# Fitting a minibinder to an HNH endonuclease

This site on a bacterial HNH endonuclease poses a problem of mixed chemistry. Its strands carry lysines and arginines, while its loops present backbone groups, polar side chains and a few hydrophobic ones. A binder must replace the water around these groups with suitable partners. All structures and outcomes described here are computed predictions, not measurements.

Target sequence: MVTSEQNIRWTVSDRYGNLIYLTRERWLHITDESNHPEMSDYEEYLRTTLRKGKRRQEPLNPRKYRYYHLFGDLPHVVNHIVAIVLFGFNIGRNGETVPNNFVATAFFKHIRLKG

Starting binder, 94 residues: NNSSSHVSPSEAIALIKELISFLIEKLRQFRAGEIRAATAVEEARRLYYEVSSRLAKERAKFVELVLNGFESSFGDFEAKEFIAILEGLLRKLN

Predicted starting complex, target first:
Amino acid sequence: MVTSEQNIRWTVSDRYGNLIYLTRERWLHITDESNHPEMSDYEEYLRTTLRKGKRRQEPLNPRKYRYYHLFGDLPHVVNHIVAIVLFGFNIGRNGETVPNNFVATAFFKHIRLKG
Amino acid sequence: NNSSSHVSPSEAIALIKELISFLIEKLRQFRAGEIRAATAVEEARRLYYEVSSRLAKERAKFVELVLNGFESSFGDFEAKEFIAILEGLLRKLN
Repeated sequence: MVTSEQNIRWTVSDRYGNLIYLTRERWLHITDESNHPEMSDYEEYLRTTLRKGKRRQEPLNPRKYRYYHLFGDLPHVVNHIVAIVLFGFNIGRNGETVPNNFVATAFFKHIRLKG
Repeated sequence: NNSSSHVSPSEAIALIKELISFLIEKLRQFRAGEIRAATAVEEARRLYYEVSSRLAKERAKFVELVLNGFESSFGDFEAKEFIAILEGLLRKLN
């Protein structure tokens, strides 16, 4: 029941055709002072990471996918935004499965480029 | 660069257990409100690089996956869940 009555800030399509949404609650969680407040000014970069980024499934938590995208203008020594998306589904009005994919968190990371 | 300085298999397992124990403690500190996620991740990454540089390729890939799971576990429920996963990994390494 992640799609409760909370506001959805946006929905994007990734490069694989999946719809992924971000709720107001999850954005407040990501940018909270106890989490990743540095992301506050990078919401458009997060959107880009989901739209254009490659993804990898996390083997230790298979519903989680890591989306990552290289940027040349991030602060400090980091070079990627990583977005964590939880993939799931709900049951629709007619009993069919309906995708339910949402951003769980996001952060900066340095990832060594292949030379 | 570091291929000639890899530790023995038993030393590798000890280093991996040290890293996993460190990650558990950081998640517990996060749940207790004693550390911010960004700080915990930064500290974990520093130890990860130190440990990973001493491991053969396959073990280095394993600890990378462990670190990735840690980085994505900073919510109260998520931290509790990942602590359980990490504790299970420690038991399997014994």

Each round mutates the template, the best design so far, and is ranked against it. Target residues are labelled as such; all others belong to the binder.

## Round 1: F82H and I85Y

With F82H and I85Y, the design ranks far lower. In the template, F82 on helix 4 rests against target L60, which I85 just reaches. The variant cannot be placed reliably. Both mutations add polarity beside a leucine, a plausible mismatch, though their effects cannot be separated.

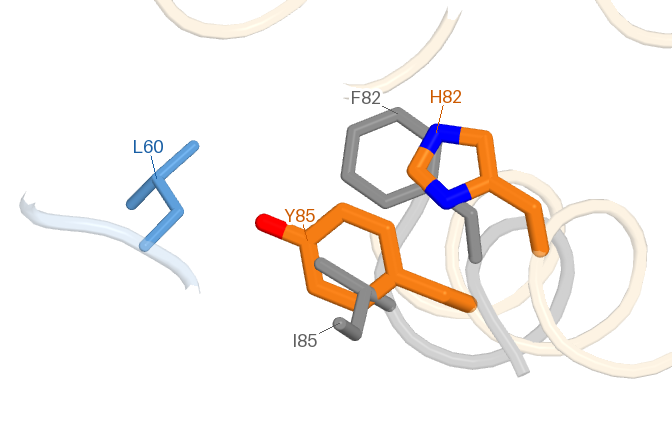
F82H and I85Y beside target L60, with old side chains gray, new ones orange and the target residue blue. In every panel, a dashed line is a polar contact in that particular model; the discussion ignores those that don't recur across predictions.

## Round 2: F30N and E71I

F30N with E71I also ranks far lower, leaving no dependable model of the complex. F30 on helix 1 only grazes target S34 and N35, but E71 on helix 3 forms salt bridges with target R66 and K109. Isoleucine cannot pair with those charges, which may explain part of the drop.

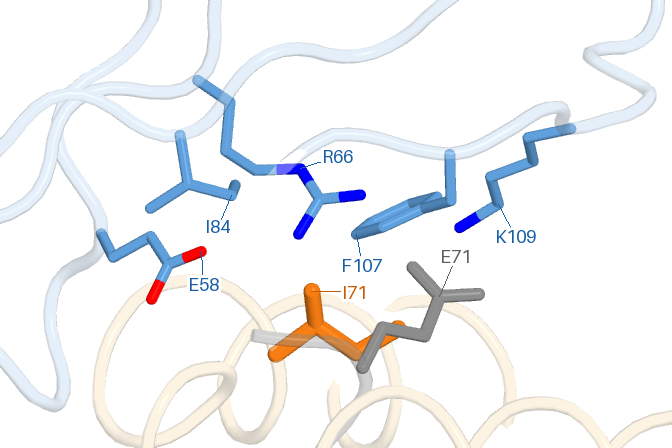
E71I, overlaid on the template's pose, among target E58, R66, I84, F107 and K109.

## Round 3: A37M and N68Q

The A37M, N68Q variant ranks lower, and its placement is uncertain. A37 on helix 2 makes a backbone hydrogen bond with target S34, while N68 on helix 3 hydrogen-bonds to target R66 and K109. Either longer side chain could upset this close spacing.

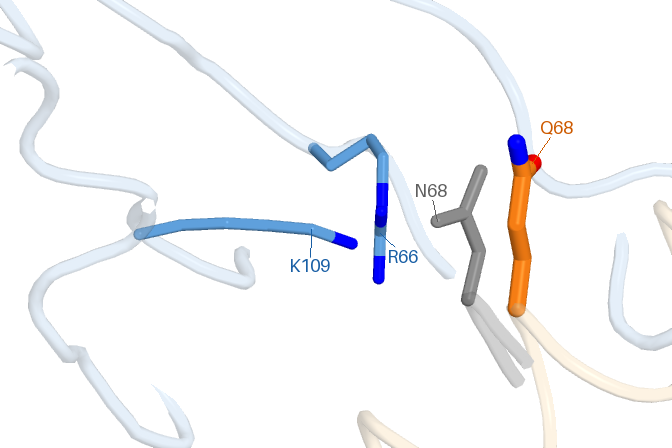
N68Q near target R66 and K109.

## Round 4: E71Y and S72D

Combining E71Y and S72D ranks far lower, with no reliable binding geometry. Tyrosine removes the charge facing target R66 and K109. S72 hydrogen-bonds to target E58 and K64, so aspartate there would bring two carboxylates together. Either change could be responsible.

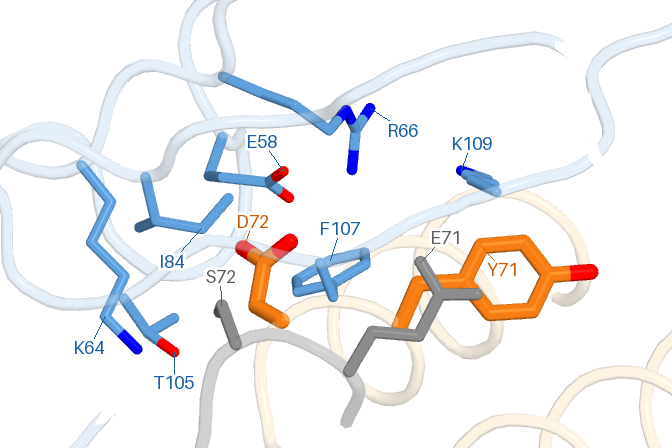
E71Y and S72D with target E58, K64, R66, F107 and K109.

## Round 5: E71N

On its own, E71N ranks far lower. The template's glutamate lies against target F107 while bridging target R66 and K109; the variant has no trustworthy placement. Asparagine is polar but shorter and neutral, suggesting that this position needs charge, reach or both.

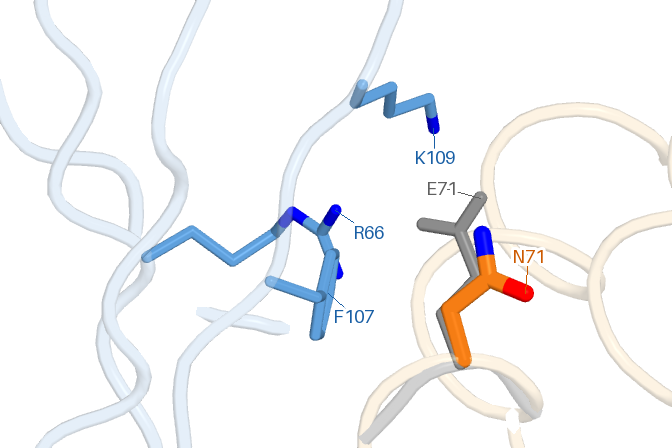
E71N, overlaid on the template's pose, with target R66, F107 and K109.

## Round 6: F82W

F82W sends the design far lower in the ranking. The complex becomes too uncertain to show what replaces F82's contact with target L60. Tryptophan, like the earlier histidine, changes the ring's shape and adds a polar nitrogen, so a plain phenyl ring may fit better.

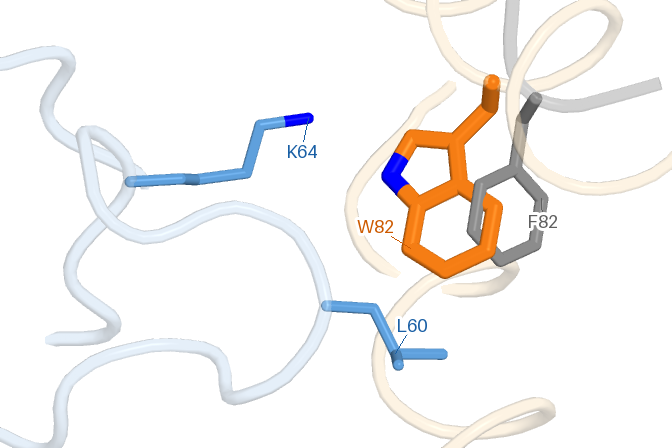
F82W beside target L60 and K64.

## Round 7: R45M and L89N

Together, R45M and L89N rank lower. R45 on helix 2 hydrogen-bonds to the backbone of target F108 and lies along target K109; L89 on helix 4 brushes target L60. Neither replacement keeps a stable contact, and N68 loses its bond to target K109. New hydrogen bonds, from S73 to target K64 and E81 to target N61, apparently do not compensate.

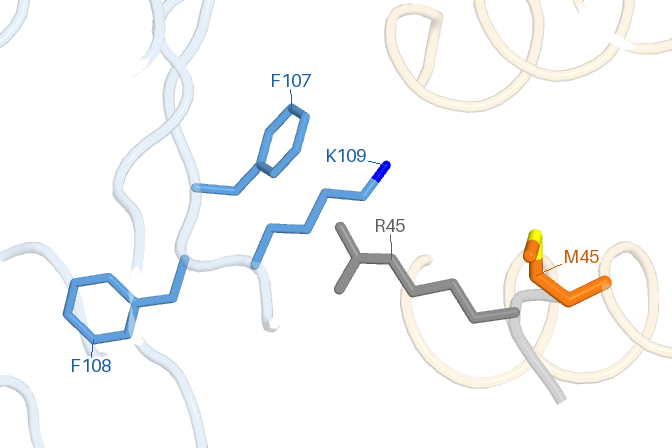
R45M near target F107, F108 and K109.

## Round 8: L65I

L65I ranks far higher and becomes the template. On helix 3, leucine contacts target P59, whereas isoleucine contacts both target P59 and L60. The side chains are isomers, but isoleucine branches nearer the backbone, which probably seats it better against this hydrophobic stretch of loop.

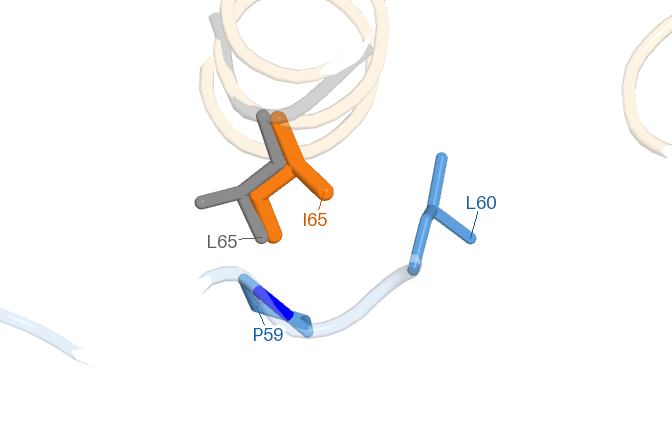
L65I against target P59 and L60.

## Round 9: A38H and G75D

A38H with G75D ranks about level, so the template stays. In this template A38, on helix 2, only skims target N35, H36 and E38; H38 makes a backbone hydrogen bond with target N35. Loop residue G75 lightly touches target H29, while D75 pairs with target R26. E78 switches from target R26 to target K64, a rearrangement that brings no evident net gain here.

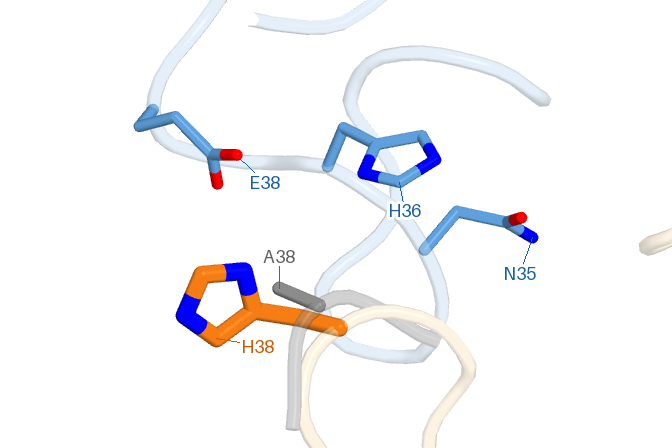
A38H beside target N35, H36 and E38.

## Round 10: F30W

The single mutation F30W ranks lower. Both the old and new rings make only glancing contact with target S34 and N35, so the contacts do not explain the decline.

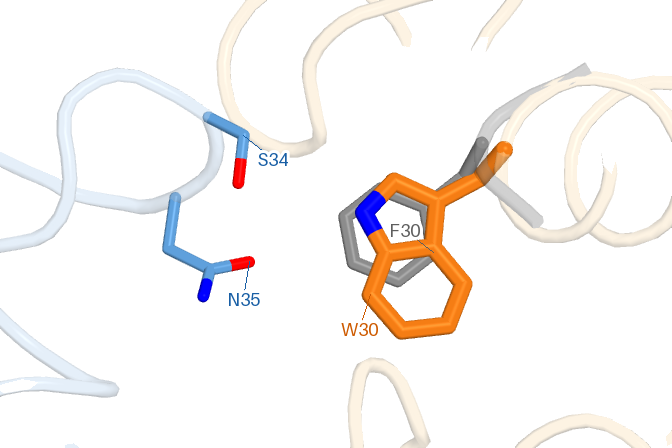
F30W near target S34 and N35.

## Round 11: F30W and I85F

Pairing F30W with I85F ranks lower too. Marginal contacts become firmer: W30 hydrogen-bonds to the backbone of target S34, and F85 settles against target L60. However, E78 loses its salt bridge to target R26, a cost that may outweigh those gains.

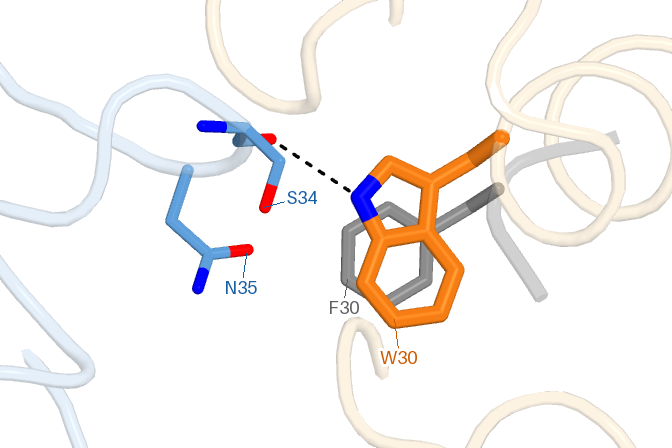
F30W in the double mutant, with target S34 and N35.

## Round 12: G75D and I85F

G75D plus I85F ranks higher, and both enter the template. Where glycine and isoleucine hardly engaged the target, D75 pairs with target R26 and F85 lies against target L60. E78 again leaves target R26, but finds target K64. Added hydrophobic contact may pay off when these charges also have partners, although neither mutation is tested alone.

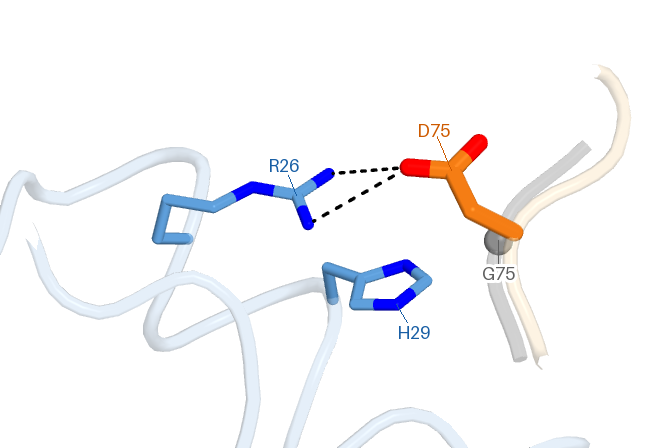
G75D with target R26 and H29.

## Round 13: R45N

R45N ranks far lower and yields no credible docked arrangement. Despite the like charge of nearby target K109, the template's arginine lies against it and bonds to the backbone of target F108. In this template, the shorter asparagine may be unable to replace that support.

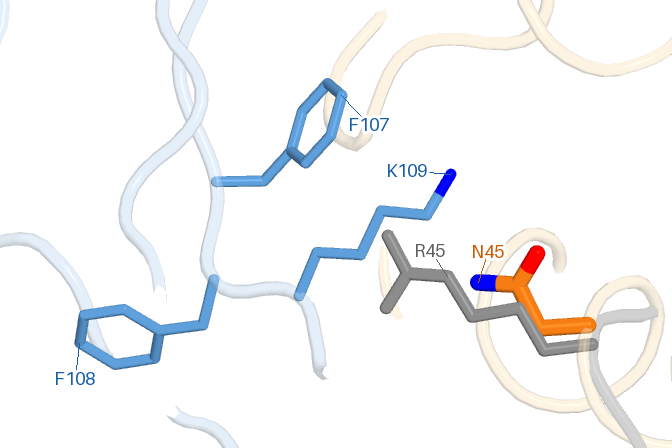
R45N, overlaid on the template's pose, near target F107, F108 and K109.

## Round 14: A37S

With A37S, the design ranks far lower. Serine keeps alanine's contacts and adds hydrogen bonds to target S34 and N35, so the contacts do not account for the result. Possibly, fitting a hydroxyl here and stripping its water costs more than the bonds repay.

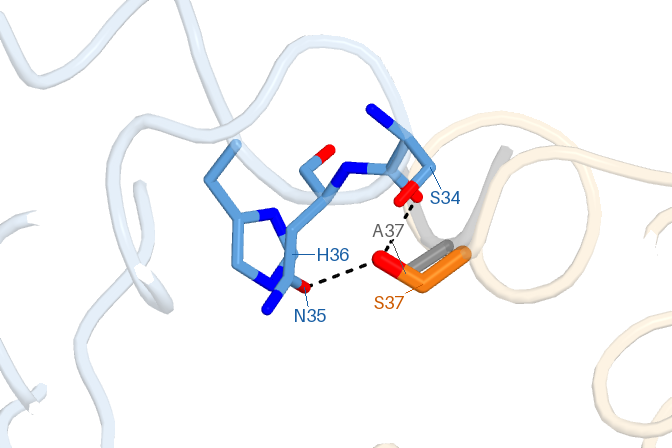
A37S beside target S34, N35 and H36.

## Round 15: F30W and R45N

F30W and R45N together rank higher, and both are carried forward. W30 turns a faint contact into hydrogen bonds with target N35 and the backbone of target S34. N45 gives up the bond to target F108 but hydrogen-bonds to target K109, without arginine's like charge. N68 loses its bond to that lysine, while A38 gains contact with target H36 and Y49 with target R112.

Each mutation ranks lower alone, F30W on an earlier template. Their effects thus appear to depend on context, perhaps through a small shift in how the binder sits.

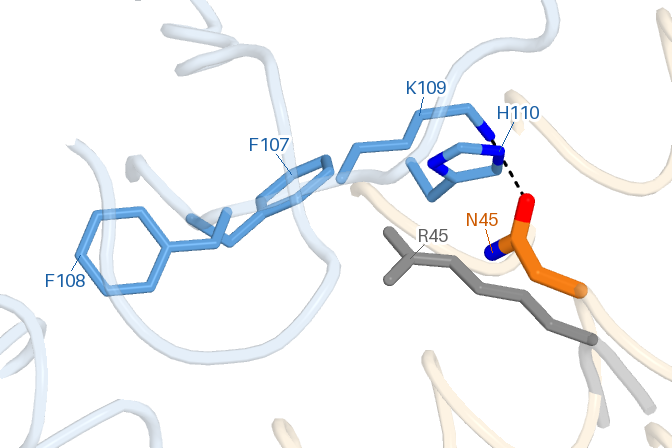
R45N with target F107, F108, K109 and H110.

## Round 16: A38L and F74Y

The A38L, F74Y variant ranks far lower. Backbone hydrogen bonds persist, from position 38 to target N35 and loop position 74 to target H29. However, L38 leans on target E38 instead of target H36, and S72 no longer packs against target K64. Leucine beside a carboxylate may be unfavorable, but tyrosine's hydroxyl could also contribute.

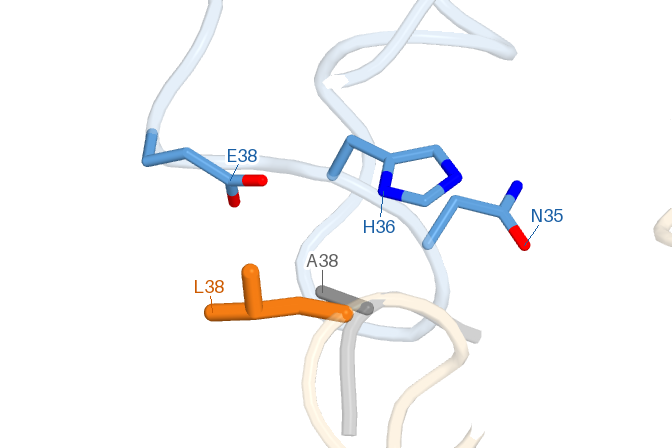
A38L near target N35, H36 and E38.

## Round 17: W30Y

W30Y leaves the ranking essentially unchanged, and the template keeps W30. Tyrosine loses the bond to the backbone of target S34, but still hydrogen-bonds to target N35 and now packs against it. Either polar aromatic seems adequate in this template.

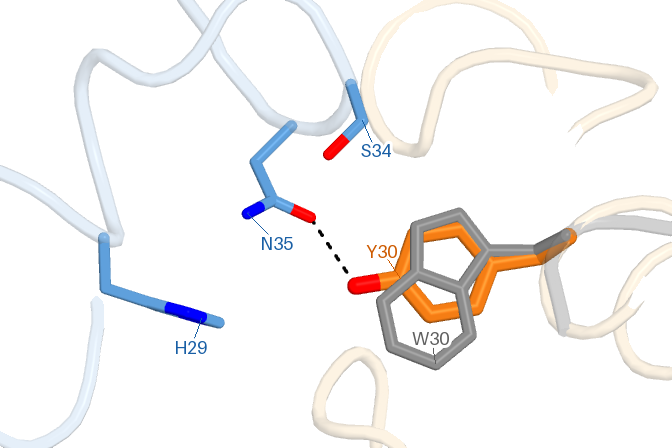
W30Y with target H29, S34 and N35.

## Round 18: F85A

F85A ranks far lower. Alanine loses the ring's contact with target L60, and a new hydrogen bond from D75 to target H29 does not rescue the design. This suggests that hydrophobic bulk at position 85 matters.

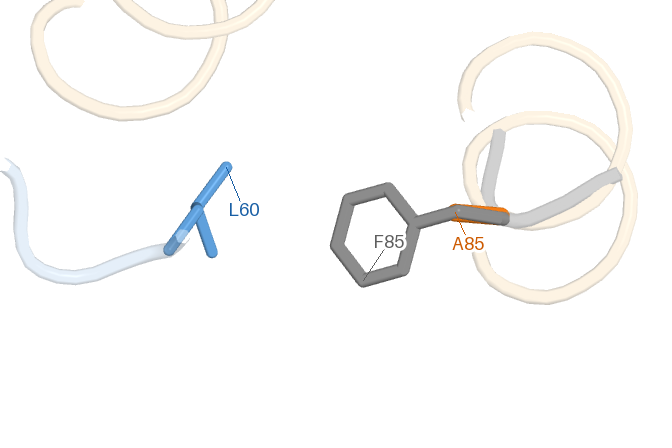
F85A beside target L60.

## Round 19: Y49E and I65L

Y49E combined with I65L ranks far lower. Y49 on helix 2 rests on target R112 and hydrogen-bonds to the backbone of target H110 and R112; E49 substitutes a salt bridge with that arginine. L65 keeps target P59 but loses target L60. Round 8 implicates this reversion, leaving the effect of Y49E unresolved.

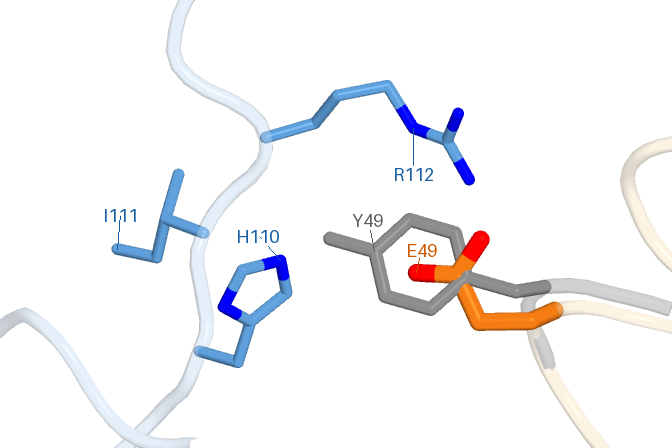
Y49E near target H110, I111 and R112.

## The design with F30W, R45N, L65I, G75D and I85F

The best design overall comes from round 15. It ranks far higher than the start, and its interface is predicted with confidence.

Final sequence: NNSSSHVSPSEAIALIKELISFLIEKLRQWRAGEIRAATAVEEANRLYYEVSSRLAKERAKFVEIVLNGFESSFDDFEAKEFIAFLEGLLRKLN

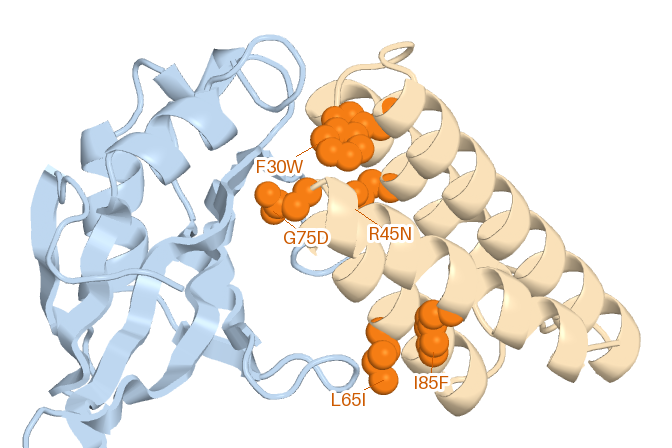
The final complex, with the target pale blue, the binder pale orange and side chains that differ from the start as orange spheres.

## What this target wants from a binder

The predictions favor closely fitted hydrophobic side chains around target P59 and L60: isoleucine at 65 and phenylalanine at 82 and 85. They also favor carboxylates facing the target's basic residues. The clearest case is E71, paired with target R66 and K109; E64, D75 and E78 pair with target R56, R26 and K64, respectively.

Along target S34 to H36, the favored design keeps alanines at 37 and 38, bonding through their backbones. A hydrogen-bonding aromatic at 30 is favored in combination with asparagine at 45. Y49, N68 and S72 supply further hydrogen bonds and packing, though none is tested alone.

The models argue against neutralizing E71, enlarging F82, shrinking F85 to alanine, placing leucine at 65 or serine at 37, and introducing F30W or R45N without the other. Extra hydrogen bonds alone do not ensure stronger predicted binding.